The target was ester cyclase.

Target sequence: MRIVDVYAQGCNLRERVMSRSSNAAVLEGFGSAVNTDHLGELEEYVAPDSVDHDPAPGQVPGPEGYEEMFATMRRAFPDLHVEVEHVMATDDEIAFSYTITGTHLGELMGHGPTGKTVSYRGMQISRFADGKMVERWGSSDELGMLRQLGLA

Starting minibinder sequence: SRERRRRIRRLQNELQYLGGKYAVEALKEFGVTDNERQLELYAQFMALLEAWLAENGLLELEEAEVDMEATEAEIEELARDFVRRAAEADAAAQ

The predicted pose of the binder on its target:
């Protein structure tokens, strides 16, 4: 093995470590913006042409789509909180589970508020490029949520 | 313009979030735990908040045109005062 090959391997490793660390910081920033309702900041973390493969009904691409989706969730659950739990990362993807909690005090999916609380889990994979989220695949236990609310 | 309408909607969403957050916090702070009563007071407060926003011209502005720190403080006080008075009235009626 040549010295140049060893150096090239080391550079690739450092680039991968830096990418994972940078992407983790982006995910943390996104989560903080959601949990503190700084939804105007989501464009710092989400690419303008980002794609959600499992979008909310009517969700437009990019940060505007996430901003409106979370605003809608906040109207239904004013105390909405998303807790990230289990995390696995590659150089350009982060897979994680999360728990959503809230009190149902506004309209949700065509249903009037119930006053009941929810705690339900979801999982997703986010892909990153150039320091921003560019793709998402994910699902939350919406049936469990609706059952907790007495709506299913 | 479409972009200005989007920025106005963003402020509306944020102000309604702040009102809802502080209302829920106040319901907990002042011990309103009955689901039906929480729903009633929350709905009443959100209607009061919308009227307050309209009276103060806040439904037609962008965030850059508003003192958000001062506005948030006013909304917090509005929510806390509303819930406190309702909880005190409930206690007096018992």

Every structure and binding effect described here was computed, not measured.

## Design 1: position 42

Let's begin on the binder's second helix, with Y42->H. Predicted affinity decreased sharply. The tyrosine had rested against target P78 and L105, whereas the histidine variant could not be placed reliably. A smaller, more polar ring probably covered that hydrophobic patch poorly.

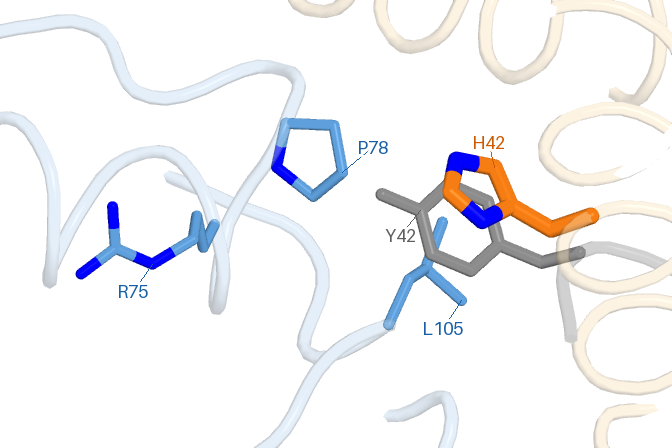
Y42->H near target R75, P78 and L105, with the old side chain gray, the new one orange and target residues blue. Dashes in these pictures mark polar contacts in a single prediction; only those that persist from model to model count as bonds in the text.

## Design 2: position 38

With Q38->M, one turn away, predicted affinity increased. Glutamine had only grazed target G115, but methionine settled against it. Glycine leaves its backbone exposed, and a flexible, nonpolar side chain may have fitted that surface better. This design became the parent.

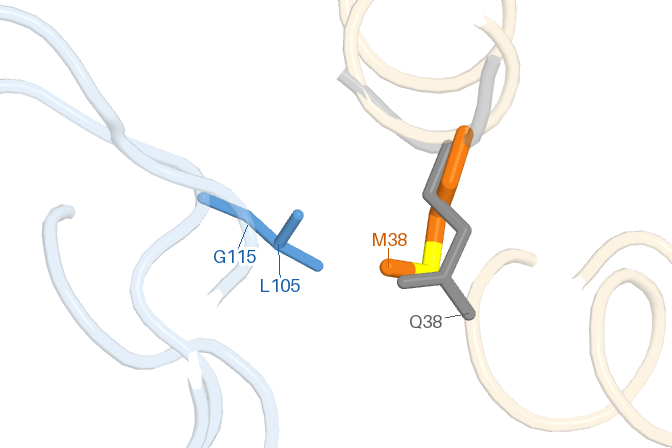
Q38->M beside target L105 and G115.

## Design 3: positions 14, 35 and 39

Next came E14->D, N35->Q and L39->F together, and predicted affinity decreased steeply. In the parent, binder E14 had brushed target D37 and H38, binder N35 had met target G115, and binder L39 had nestled among target L105, P113, T114 and G115. No dependable arrangement remained, and this design alone could not separate the three effects.

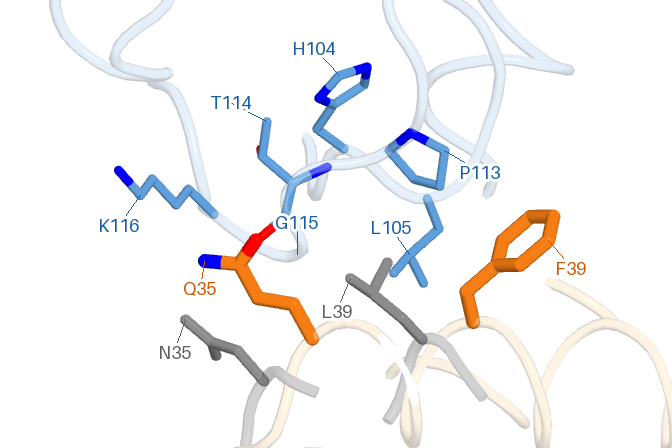
L39->F and N35->Q near target L105, P113, T114 and G115.

## Design 4: positions 18, 21 and 23

L18->I, K21->N and A23->F, all on the first helix, increased predicted affinity greatly. None of the old residues had touched the target consistently. Now the isoleucine met target D37, the asparagine D79 and the phenylalanine L105.

Nearby, binder E14 gained packing against target H38 and a hydrogen bond to the target's G40 backbone. Binder Y17 bonded to the backbone of target A71, while binder V24 lost contact with target P78. The helix seemed better seated overall, though no single substitution could take the credit. All three were carried forward.

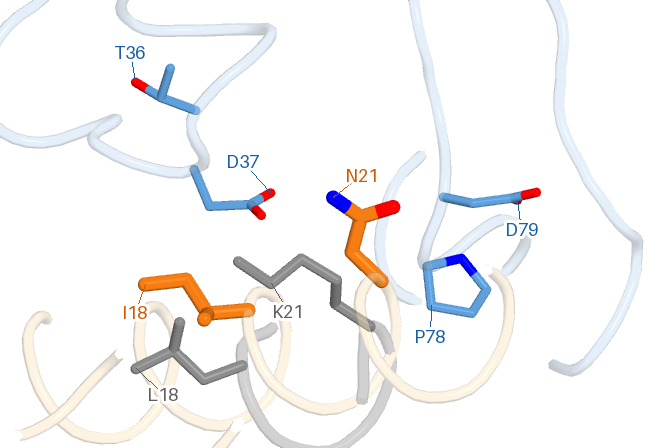
K21->N and L18->I with target T36, D37, P78 and D79.

## Design 5: positions 14, 17 and 28

Combining E14->M, Y17->I and K28->R brought a large decrease in predicted affinity. Methionine only skimmed target D37 and H38, without the bond to G40. Isoleucine kept target D37 and R74 but lost A71 and R75, and binder I18 slipped off target D37. The arginine formed a salt bridge with target D79, apparently too little compensation.

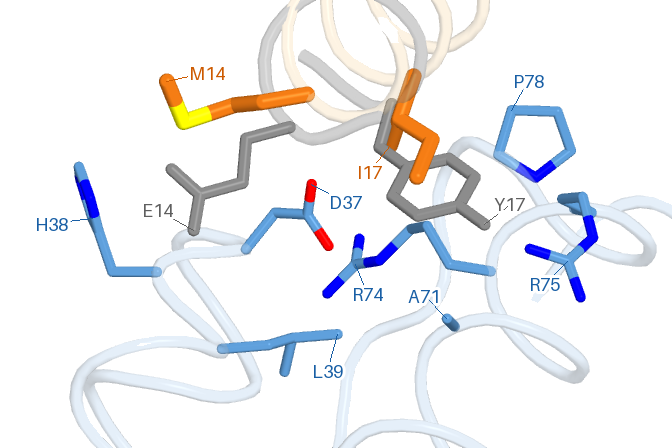
Y17->I and E14->M among target D37, H38, A71, R74 and R75.

## Design 6: position 17

What about a bigger ring, Y17->W? Predicted affinity decreased. Tryptophan retained target D37 and R74 but exchanged A71 and R75 for P78 and L80, and its hydrogen bond went to the backbone of P78 instead of A71. Tyrosine's shape and hydroxyl position presumably suited this site better.

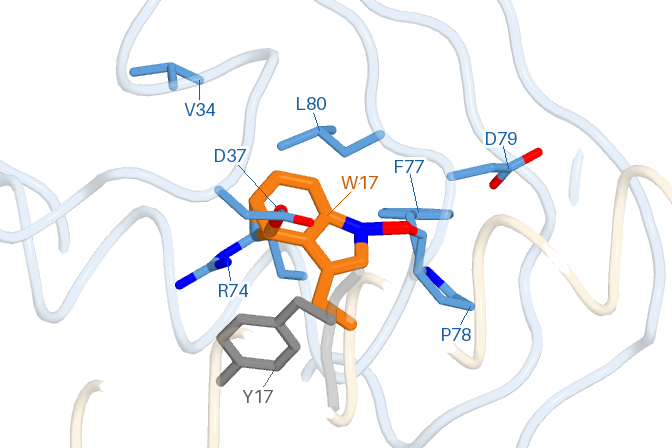
Y17->W with target D37, R74, P78 and L80.

## Design 7: positions 14, 35 and 39

After E14->Q, N35->S and L39->R, predicted affinity decreased markedly. The parent's residues had engaged target H38, G40 and the patch around L105 and G115, but the variant had no convincing placement. Burying arginine's charge in leucine's place could have been costly, although that substitution was not tested alone.

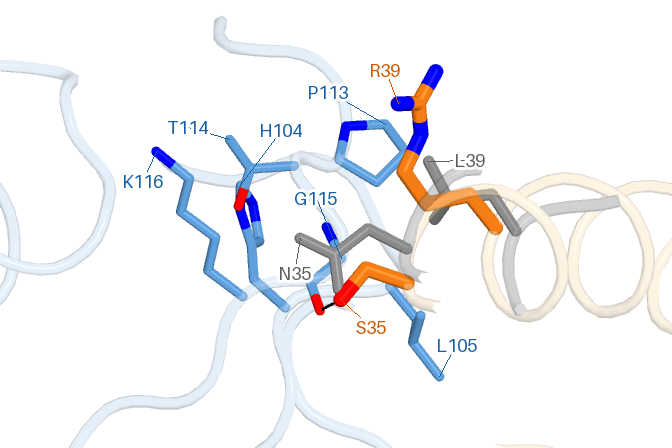
L39->R and N35->S near target L105, P113 and G115.

## Design 8: position 14

E14->Y left predicted affinity essentially unchanged. Tyrosine lay against target D37 and H38, giving up the hydrogen bond to G40. Binder Y17 also lost its bond to target A71, and binder I18 its contact with target D37. The ring's packing may have balanced those losses, and the parent stayed.

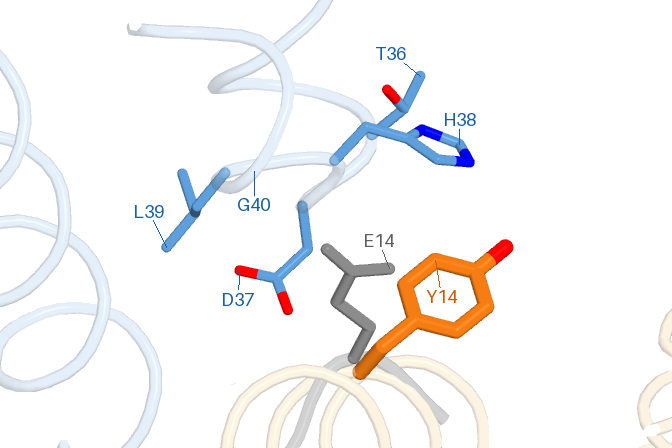
E14->Y beside target D37, H38 and G40.

## Design 9: position 39

Here L39->F appeared alone, and the decrease in predicted affinity was large. Phenylalanine still reached target L105, P113 and T114, but it lost G115 and the binder shifted. Notice how far the effect spread: on the other helix, binder E14 stopped packing against target H38, and binder Y17 parted from target A71. The ring was probably too bulky for leucine's site.

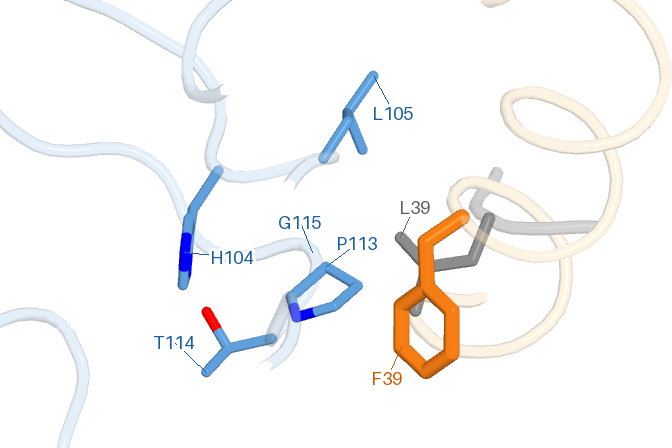
L39->F among target L105, P113, T114 and G115.

## Design 10: position 18

Predicted affinity held about steady with I18->A. Alanine no longer reached target D37, and binder E14 lost its bond to target G40. Neither contact, it seemed, was essential. The parent kept its isoleucine.

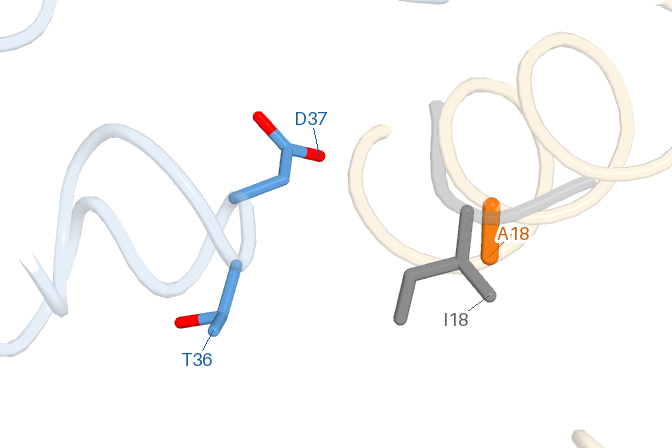
I18->A next to target T36 and D37.

## Design 11: position 24

V24->L added just one carbon, and predicted affinity decreased substantially. Leucine kept valine's contact with target D79 and added T103 and L105. Binder Y17 and N21 gained hydrogen bonds to the backbones of target R75 and P78, respectively. But binder E14 let go of target H38 and G40, and binder I18 of target D37. Extra bulk may have levered the helix away from that loop.

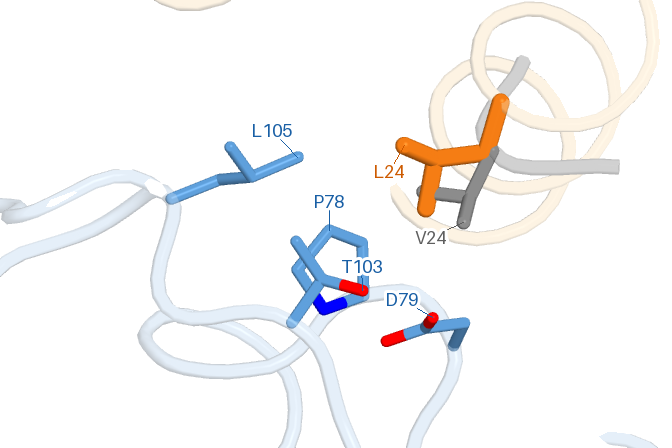
V24->L with target D79, T103 and L105.

## Design 12: position 10

The substitution R10->Q decreased predicted affinity by a wide margin. Arginine had leaned on target G40 and formed a salt bridge with target E67. Glutamine offered only a hydrogen bond to E67, and binder I18 lost target D37. Both charge and reach likely mattered here.

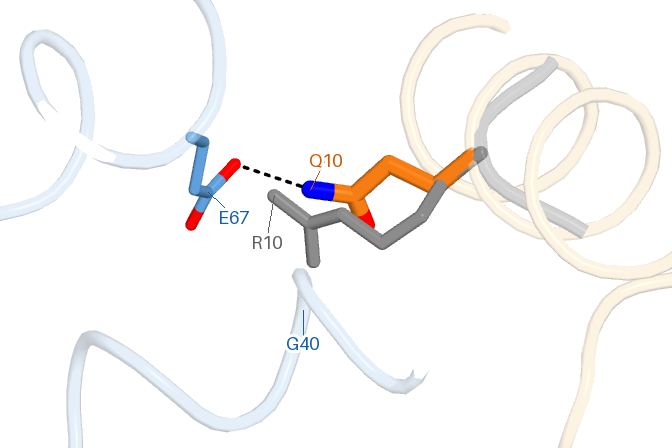
R10->Q near target G40 and E67.

## Design 13: position 28

On its own, K28->R made no real difference to predicted affinity. The parent's lysine had scarcely reached target D79, while arginine formed a salt bridge with it. Exposed ion pairs compete with water, which might explain the lack of benefit. The substitution was not kept.

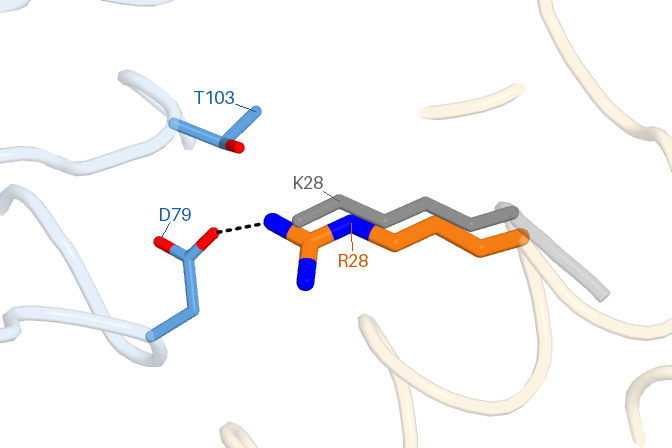
K28->R beside target D79 and T103.

## Design 14: positions 6, 17 and 18

With R6->E, Y17->V and I18->Y, predicted affinity decreased heavily, and no trustworthy complex emerged. Binder R6 had paired with target E64, binder Y17 had spanned target D37, A71, R74 and R75, and binder I18 had touched target D37. Charge repulsion, a lost ring or crowding could each have contributed.

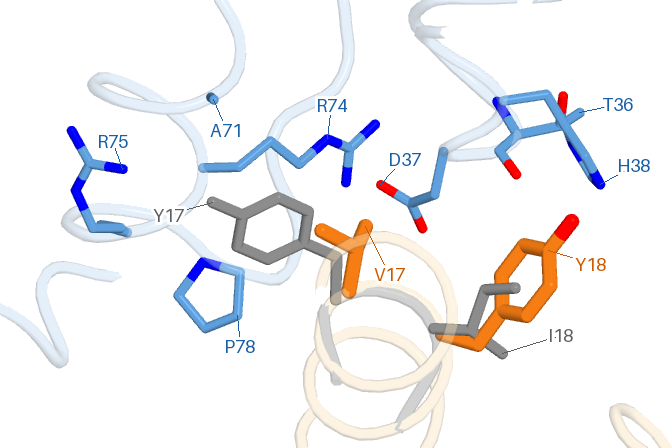
Y17->V and I18->Y, laid onto the parent's pose, near target D37, A71, R74 and R75.

## Design 15: position 24

V24->H produced a severe decrease in predicted affinity. Valine had sat against target D79, but with histidine the binder's position became uncertain, leaving no new contacts to interpret. Taken with the leucine result, this suggested limited room.

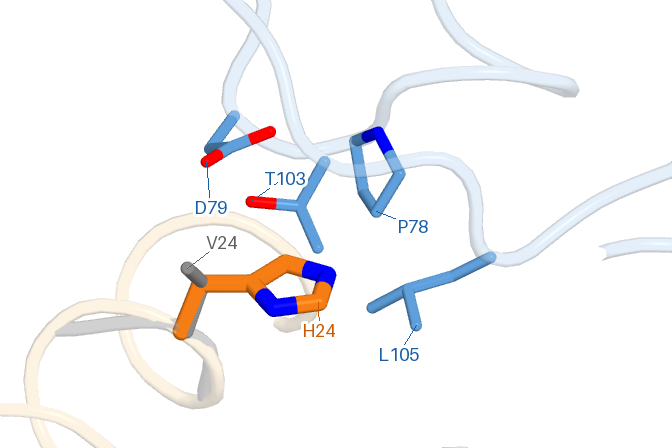
V24->H, laid onto the parent's pose, with target P78, D79, T103 and L105.

## Design 16: position 21

Predicted affinity increased with N21->R. Asparagine had touched target D79. Arginine instead lay along target T36, hydrogen-bonded to its backbone and formed a salt bridge with target D37. Binder Y17 switched its hydrogen bond from target A71 to R75, and binder K28 paired with target D79.

These gains apparently outweighed the nearby positive charge of target R74. Since the original lysine here had made no lasting contact, arginine's reach and hydrogen bonding probably mattered beyond charge alone. The substitution was kept.

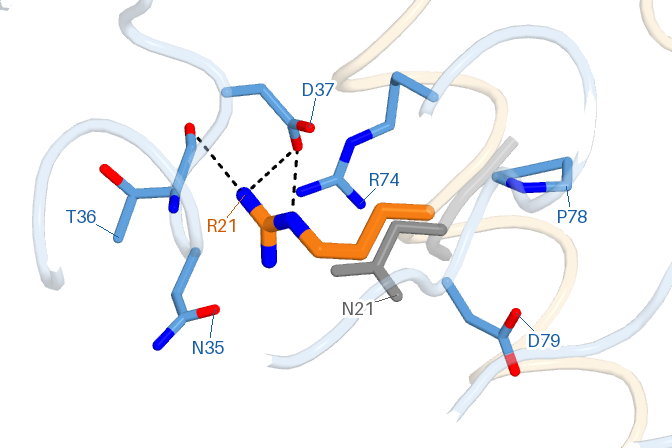
N21->R among target T36, D37, R74 and D79.

## What the predictions favored

Design 16 ranked best overall, with predicted affinity far above the start. It carried L18->I, K21->R, A23->F and Q38->M.

Final sequence: SRERRRRIRRLQNELQYIGGRYFVEALKEFGVTDNERMLELYAQFMALLEAWLAENGLLELEEAEVDMEATEAEIEELARDFVRRAAEADAAAQ

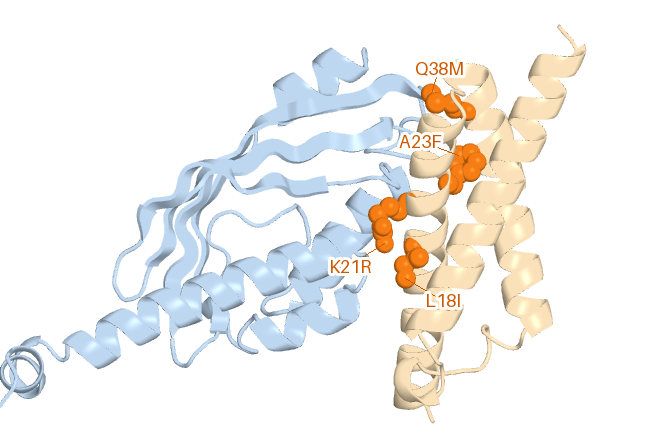
The final complex, with the target pale blue, the binder pale orange and side chains that differ from the start as orange spheres.

So what did this target want? On the binder's first helix, the predictions favored arginine at 10 for target E67, arginine at 21 for target T36 and D37, tyrosine at 17 against target D37, A71 and R74, and a compact valine at 24 beside target D79. On the second helix, they favored hydrophobic packing: methionine at 38 on target G115, leucine at 39 among target L105, P113 and G115, and tyrosine at 42 over target P78 and L105.

Binder positions 14, 18 and 28 were more forgiving, accepting tyrosine, alanine and arginine, respectively. The predictions argued against removing the charge at 10, replacing the tyrosines at 17 and 42, or adding bulk at 24 and 39, even when a larger side chain made new contacts.